# Fitting an antibody to a bacterial lipoyl-binding domain

A surface that mixes hydrophobic side chains with glutamates and lysines poses a chemical problem: covering the nonpolar groups also draws water away from the neighbouring charges. The target here, a bacterial lipoyl-binding domain-containing protein, presents such a surface across its strands and loops. The binder is an antibody Fv.

Target sequence: MSTELISEVTGTVWKILVQVGAGVTPDEPVLIVESMKMEIPVMSEEEGVLLALDVKEGDAVEDGQVVGQVGKRNG

Starting heavy-chain and light-chain sequences: VH: QVQLVQSGAEVKKPGASVKVSCKASGYTSTSFSMEWVRQAPRQGLEWMGEIFTQIGFSRLNQKFKDRVTMTRDTSTSTVYMELSSLRSEDTAVYYCARQGGFGDGYYWGQGTLVTVSS VL: DIVMTQTPLSLSVTPGQPASISCRSSQSLLSSNGNTSLYWYLHKPGQPPQLLIYEVSNRFSGVPDRFSGSGSGTDFTLKISRVEAEDVGVYYCMQDSYFPPTFGGGTKVEIK

Predicted structure:
Amino acid sequence: MSTELISEVTGTVWKILVQVGAGVTPDEPVLIVESMKMEIPVMSEEEGVLLALDVKEGDAVEDGQVVGQVGKRNG
Amino acid sequence: QVQLVQSGAEVKKPGASVKVSCKASGYTSTSFSMEWVRQAPRQGLEWMGEIFTQIGFSRLNQKFKDRVTMTRDTSTSTVYMELSSLRSEDTAVYYCARQGGFGDGYYWGQGTLVTVSS
Amino acid sequence: DIVMTQTPLSLSVTPGQPASISCRSSQSLLSSNGNTSLYWYLHKPGQPPQLLIYEVSNRFSGVPDRFSGSGSGTDFTLKISRVEAEDVGVYYCMQDSYFPPTFGGGTKVEIK
Repeated sequence: MSTELISEVTGTVWKILVQVGAGVTPDEPVLIVESMKMEIPVMSEEEGVLLALDVKEGDAVEDGQVVGQVGKRNG
Repeated sequence: QVQLVQSGAEVKKPGASVKVSCKASGYTSTSFSMEWVRQAPRQGLEWMGEIFTQIGFSRLNQKFKDRVTMTRDTSTSTVYMELSSLRSEDTAVYYCARQGGFGDGYYWGQGTLVTVSS
Repeated sequence: DIVMTQTPLSLSVTPGQPASISCRSSQSLLSSNGNTSLYWYLHKPGQPPQLLIYEVSNRFSGVPDRFSGSGSGTDFTLKISRVEAEDVGVYYCMQDSYFPPTFGGGTKVEIK
């Protein structure tokens, strides 16, 4: 079961902080979107593993866009 | 124009702590990142860590993780780097740097010399 | 940590002549997100470092076009087509594809 990572703003992916396969926690950003010269973190709602990223640094994103997936580690 | 102004030079004894400030001016956003980089005499550049000021999240080089703390005061657009348990090897110029987004620029403070001597 | 190895350690260049600085990483800097976060800085004594090149080959704003970056994977190059007196200093490559960011050891460029 996985949880979507969603950008809550329209902007540009500025920096990706977590590689696919790495752990994520709700208090640490996965990536940063730049919107109107502000750096807006995209956070996971749940602790888990970053299963997928659908964007790279420099990509445009829209408000509400799914940018990745977080789930449980599978052995 | 964005400017980063750091606190002045300090002389410390081994075992003490130092707290260097870096004030951002020329814009009012409180949502930015700030890196810290140091250079010891006759040495190269060394990345220490960064803080993302909107949420207070920091990522620290493991080399310094037990001795460095990064904090911010969003009301003054100021970030702080505190290094504890100082050793003579910590004598260096400490720089703050602000990574901008695409086209926004990359800005450095003027540097803060910290001298650790007995 | 990724080790960044620069060569040469120093260059003594006649004004107007080209210079080339190599930077090699201990592993590929092509990250899982498809970016290669390789940067070049110039550090002049008495000044903070200044960014020259970001993401391998992109010149930062205000950087003269005599500076160019290239490379991929583990092998990267900064070229200065005609060295001028103002280009003297220590050049560093830096990677930010994998945490923590790491700098090369530096290449000192002098005018002879």

Numbering runs sequentially along each chain and follows no antibody scheme. Every structure and binding effect described here is computed, not measured. Each mutant is built from the best design so far, called the reference, and compared with it.

## 1. Heavy-chain G101E

Heavy-chain Gly101, in CDR-H3, only grazes target Trp14 and Glu34. When the G101E mutant is set against the reference, its predicted binding is indistinguishable, and glycine stays.

The glutamate packs against both target residues but brings its negative charge close to Glu34. Repulsion may cancel the benefit of the added packing.

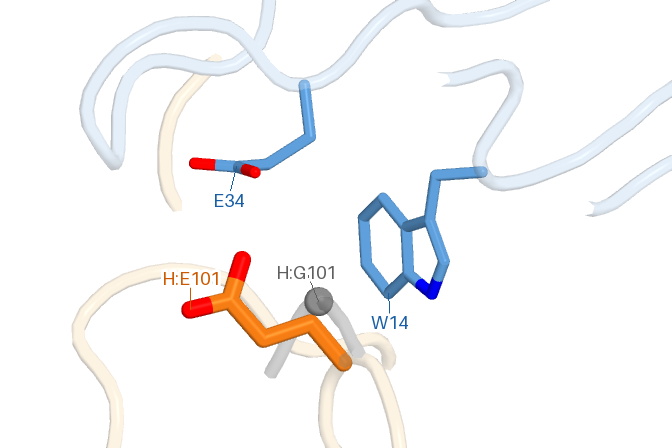
Heavy-chain G101E, with the old side chain in gray, the new one in orange, and target Trp14 and Glu34 in blue. Here and below, any dashes link polar atoms that lie close in one sampled model; the text goes by what most predictions agree on, which may be fewer bonds.

## 2. Heavy-chain F32R and F102R

Heavy-chain Phe32, in CDR-H1, lightly touches target Glu39, while Phe102, in CDR-H3, covers target Thr12, Trp14 and Gly58 and bonds through its backbone to Glu34. Following F32R and F102R, the target is expected to be bound about as well as before, so neither is kept.

Arg32 packs against target Trp14 and forms a salt bridge with Glu34, whereas Arg102 retains only the Gly58 contact. A gain may offset a loss, but neither substitution is tested alone.

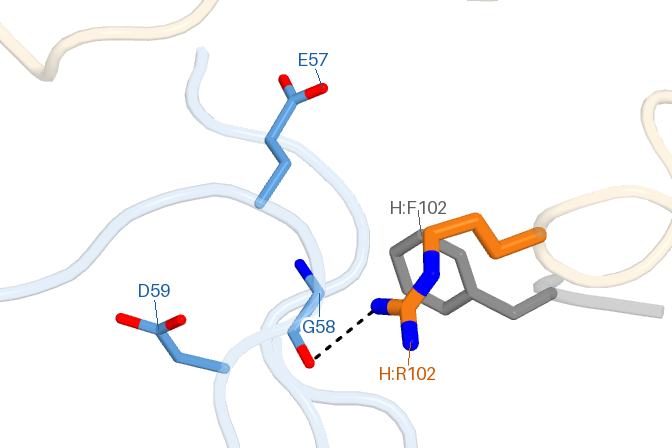
Heavy-chain F102R near target Glu57, Gly58 and Asp59, with the old binder superimposed on the new pose.

## 3. Heavy-chain R59L

Heavy-chain Arg59, in CDR-H2, makes marginal contact with target Lys15 and Leu17. The R59L mutant is one to drop: it is predicted to bind worse.

The complex cannot be modelled reliably, and the sparse original contacts do not explain the loss.

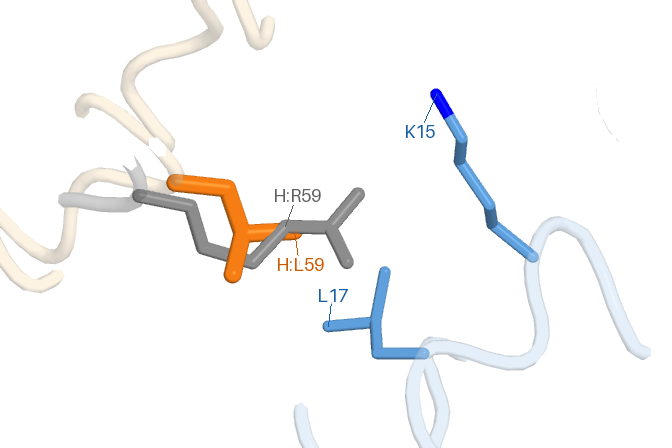
Heavy-chain R59L beside target Lys15 and Leu17.

## 4. Heavy-chain G100K

Heavy-chain Gly100, in CDR-H3, lies just within reach of target Trp14. With G100K applied, predicted binding is maintained, and the reference is unchanged.

The lysine finds no lasting partner, although heavy-chain Phe52 gains contact with target Trp14. The added charge probably has little effect because it does not engage the target.

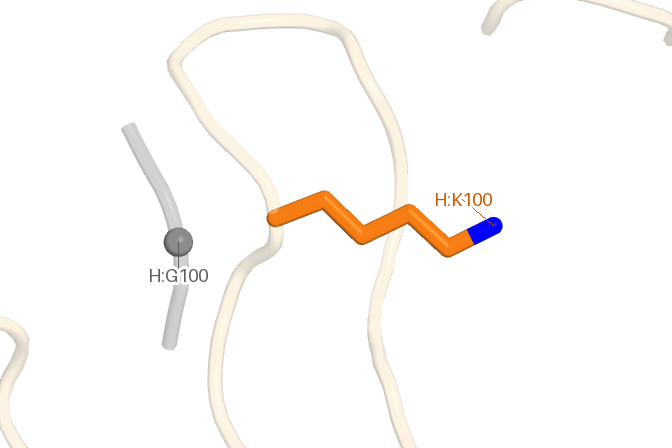
Heavy-chain G100K, with no target residue close enough to be drawn.

## 5. Heavy-chain F32H

Heavy-chain Phe32, which only brushes target Glu39, now receives a smaller, polar ring. Placed in the reference, F32H shifts predicted binding favorably and is carried forward.

His32 packs against target Glu39 and hydrogen-bonds to the backbone of Lys37. Next door, heavy-chain Ser33 gains a side-chain bond to target Glu39, though heavy-chain Ser31 loses one to that residue's backbone. Histidine plausibly suits this polar stretch because it offers both a flat ring and hydrogen-bonding nitrogens.

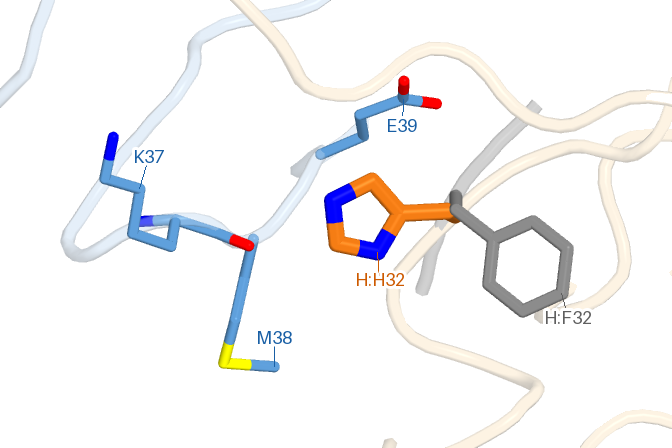
Heavy-chain F32H alongside target Lys37, Met38 and Glu39.

## 6. Heavy-chain F52S

Heavy-chain Phe52, in CDR-H2, rests on target Leu17, Pro29 and Ile32. Set against the reference, the F52S mutant has far inferior predicted binding and is discarded.

No dependable binding geometry emerges. Serine is probably too small and polar to cover this hydrophobic patch.

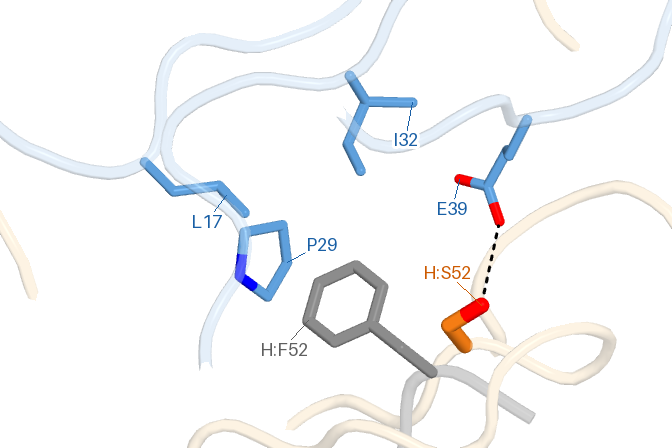
Heavy-chain F52S with target Leu17, Pro29, Ile32 and Glu39.

## 7. Heavy-chain S33Y

Heavy-chain Ser33, in CDR-H1, holds target Glu39 through both its backbone and its hydroxyl. Following S33Y, the target is expected to be bound less well, so serine remains.

Tyrosine packs against target Trp14 but gives up both hydrogen bonds. Heavy-chain Ser31 and His32 also lose their bonds to the target backbone, suggesting that the bulky ring disturbs the loop's polar network.

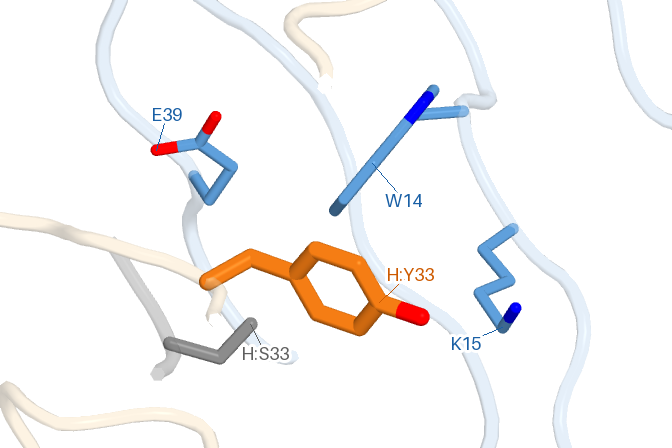
Heavy-chain S33Y with target Trp14, Lys15 and Glu39.

## 8. Heavy-chain Q54V

Heavy-chain Gln54, in CDR-H2, skims target Glu39 and Pro41. The Q54V mutant is dropped, as its computed binding is weaker.

Valine presses against target Glu39, which loses its bond to the heavy-chain Ser33 hydroxyl, and heavy-chain His32 switches from target Lys37 to Glu34. Placing a nonpolar group against a carboxylate while removing its partner is a likely cost.

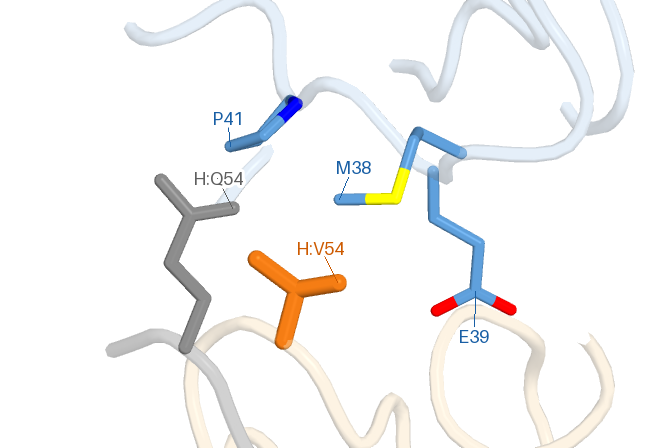
Heavy-chain Q54V near target Met38, Glu39 and Pro41.

## 9. Light-chain S37N

Light-chain Ser37, in CDR-L1, scarcely reaches target Glu57. Placed in the reference, S37N leaves predicted binding where it was and is not adopted.

Asparagine hydrogen-bonds to target Glu57, and heavy-chain Gln99 gains a bond to target Lys15. These bonds may do little more than replace those made with water.

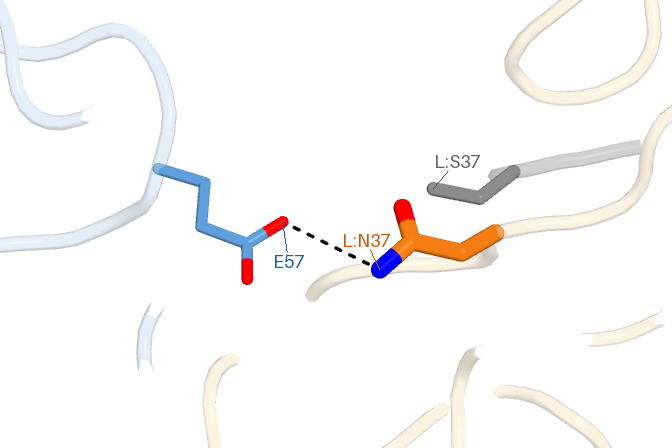
Light-chain S37N beside target Glu57.

## 10. Heavy-chain F57R

Heavy-chain Phe57, in CDR-H2, lies against target Glu28 and Pro29. With F57R applied, predicted binding is sharply reduced, and the reference stands.

The mutant has no well-defined placement on the target. Although arginine might seem a match for this acidic loop, the packing of a ring against proline probably matters more.

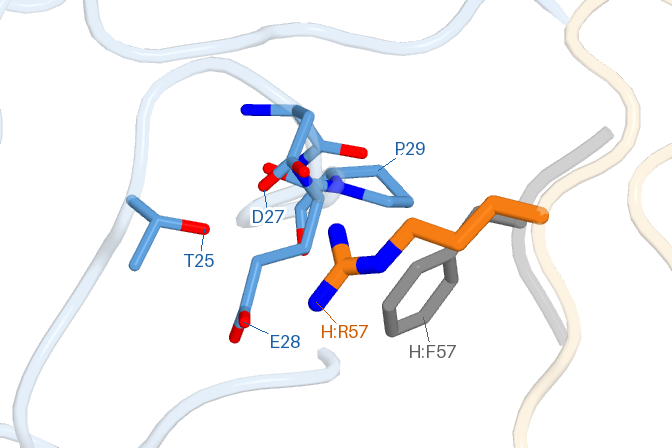
Heavy-chain F57R superimposed on the earlier pose, with target Thr25, Asp27, Glu28 and Pro29.

## 11. Heavy-chain R59V

In the current reference, heavy-chain Arg59 sits near the like charge of target Lys15, a pairing that valine would remove. When the R59V mutant is compared with the reference, its predicted binding is far inferior, so arginine stays.

As with leucine, no reliable complex results. Arginine may support the antibody's own loop structure, but its target contacts offer no explanation.

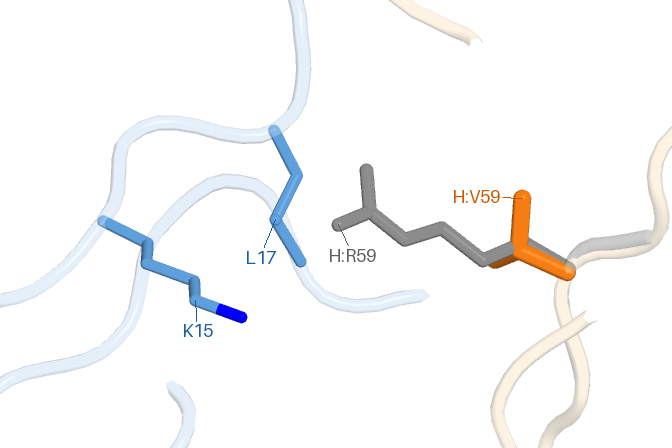
Heavy-chain R59V superimposed on the earlier pose, with target Lys15 and Leu17.

## 12. Heavy-chain G101P

Heavy-chain Gly101 still makes only glancing contact with target Trp14 and Glu34. Following G101P, the target is expected to be bound better, and the substitution joins F32H in the reference.

Proline packs against both residues, as glutamate does, but adds no negative charge and may also stiffen CDR-H3. Heavy-chain Phe52 gains contact with target Trp14 and Lys15. These benefits apparently outweigh several lost CDR-H1 contacts, including the bond from His32 to target Lys37.

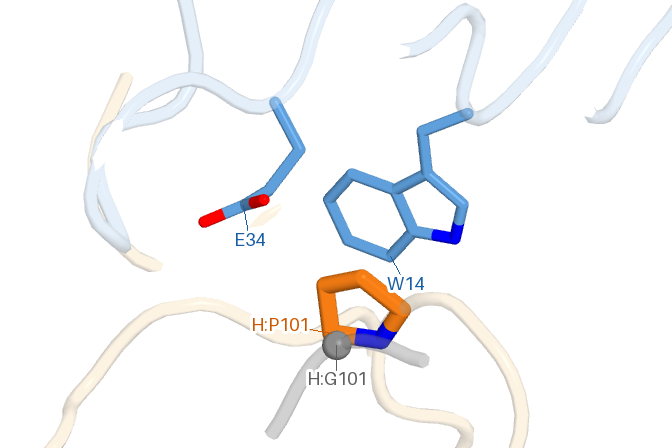
Heavy-chain G101P beside target Trp14 and Glu34.

## 13. Heavy-chain F57Y and light-chain S37H

Heavy-chain Phe57 now touches target Leu17, Glu28 and Pro29, while light-chain Ser37 has no consistent partner. The mutant combining F57Y and S37H is a keeper: it is predicted to bind better and becomes the reference.

Tyr57 lies along target Asp27, Glu28 and Pro29. Light-chain His37 packs against target Lys15 and Glu57 and hydrogen-bonds to the latter. The antibody shifts, and CDR-H1 recovers the contacts lost with G101P. Histidine supplies packing that asparagine lacks, and tyrosine adds polarity while preserving the ring. Either could help, and their contributions cannot be separated.

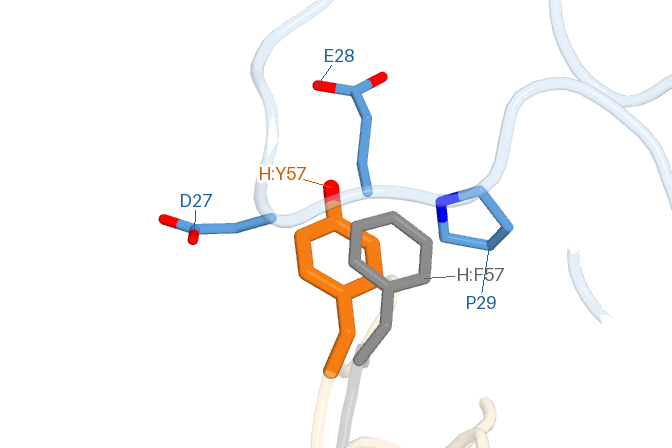
Heavy-chain F57Y with target Asp27, Glu28 and Pro29, the old binder superimposed on the new pose.

## 14. Heavy-chain Q99W

Heavy-chain Gln99, in CDR-H3, rests against target Trp14. With Q99W applied, computed binding is greatly reduced, and glutamine is retained.

The new indole still contacts target Trp14, but the antibody moves. Heavy-chain His32 and Ser33 lose their side-chain bonds to target Lys37 and Glu39, and heavy-chain Phe52 leaves target Pro29. Tryptophan seems too large here, even though new contacts form elsewhere.

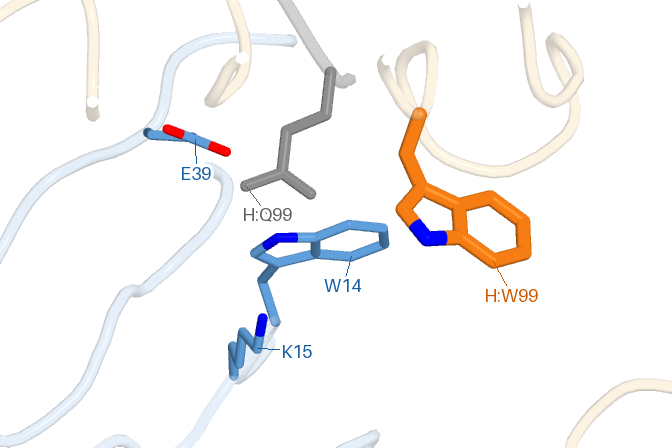
Heavy-chain Q99W with target Trp14, Lys15 and Glu39.

## 15. Light-chain N33D

Light-chain Asn33, in CDR-L1, hydrogen-bonds to the backbone of target Val55 and shares a main-chain bond with Glu57. Placed in the reference, N33D shifts predicted binding very unfavorably and is rejected.

Both bonds disappear as the complex rearranges, leaving aspartate against target Ile16 and Lys56 and close to Glu57. The likely cause is the exchange of an amide donor for a negative charge beside another acid.

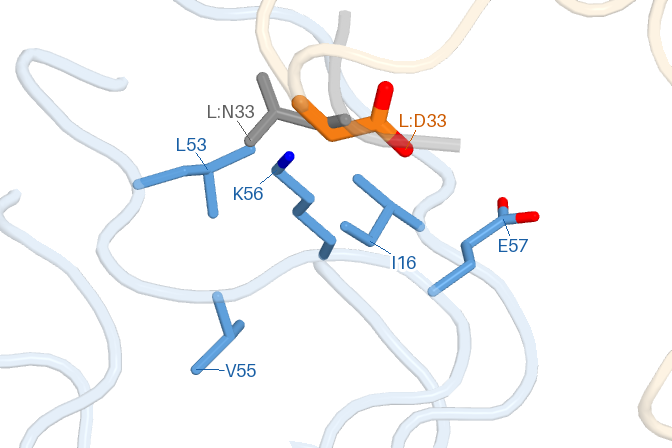
Light-chain N33D with target Ile16, Leu53, Val55, Lys56 and Glu57.

## 16. Heavy-chain F102I

Heavy-chain Phe102 covers target Thr12, Trp14 and Glu34. Set against the reference, the F102I mutant shows inferior predicted binding and is set aside.

Isoleucine touches the same three residues and adds a bond from its backbone to Glu34, yet CDR-H1 loses contacts with target Lys37, Met38 and Glu39. A branched side chain may seat the loops less well than a flat ring does.

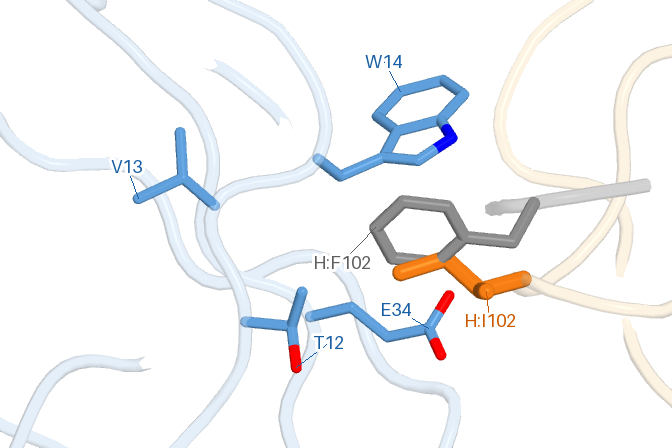
Heavy-chain F102I near target Thr12, Val13, Trp14 and Glu34.

## 17. Heavy-chain S33N

Heavy-chain Ser33 still makes its two hydrogen bonds to target Glu39. The S33N mutant is one to drop, with far weaker predicted binding.

Asparagine keeps only the backbone bond. Both replacements of this serine thus point to a role for its short hydroxyl side chain, although the contacts alone do not explain so large a penalty.

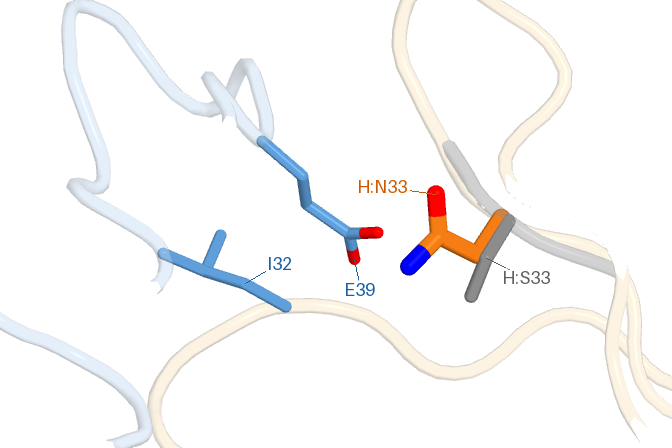
Heavy-chain S33N beside target Ile32 and Glu39.

## The resulting design

The best design carries heavy-chain F32H, F57Y and G101P with light-chain S37H. It is predicted to bind far better than the starting antibody, and its interface is modelled with confidence.

Final sequences: VH: QVQLVQSGAEVKKPGASVKVSCKASGYTSTSHSMEWVRQAPRQGLEWMGEIFTQIGYSRLNQKFKDRVTMTRDTSTSTVYMELSSLRSEDTAVYYCARQGPFGDGYYWGQGTLVTVSS VL: DIVMTQTPLSLSVTPGQPASISCRSSQSLLSSNGNTHLYWYLHKPGQPPQLLIYEVSNRFSGVPDRFSGSGSGTDFTLKISRVEAEDVGVYYCMQDSYFPPTFGGGTKVEIK

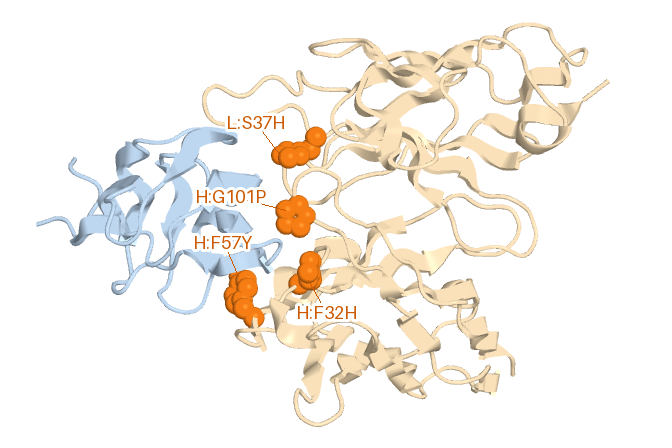
The whole final complex, with the target in pale blue, the binder in pale orange, and side chains that differ from the start as orange spheres.

## What the target asks of a binder

Over the target's nonpolar surface, the predictions favor rings. Heavy-chain Phe52 covers target Leu17, Pro29 and Ile32, with an aromatic residue at heavy-chain position 57 alongside. Around target Trp14, the preferred heavy-chain set is Gln99, Pro101 and Phe102, although arginine at 102 is tolerated when paired with F32R.

At the polar margins, they favor neutral hydrogen-bonding groups of suitable size. Heavy-chain His32 and Ser33 engage the target from Lys37 to Glu39, and light-chain Asn33 holds the target backbone at Val55 and Glu57. Light-chain His37 fits nearby, though its benefit is seen only together with F57Y. Light-chain Asp96 forms a salt bridge with target Lys15 whose importance is untested.

The predictions disfavor extra bulk at heavy-chain positions 33 and 99, loss of the rings at 52 and 57, valine at 54, and aliphatic replacements for Arg59, however dispensable its contacts look. They also argue against an acid at light-chain position 33, where the target offers backbone hydrogen bonds beside a negative charge of its own.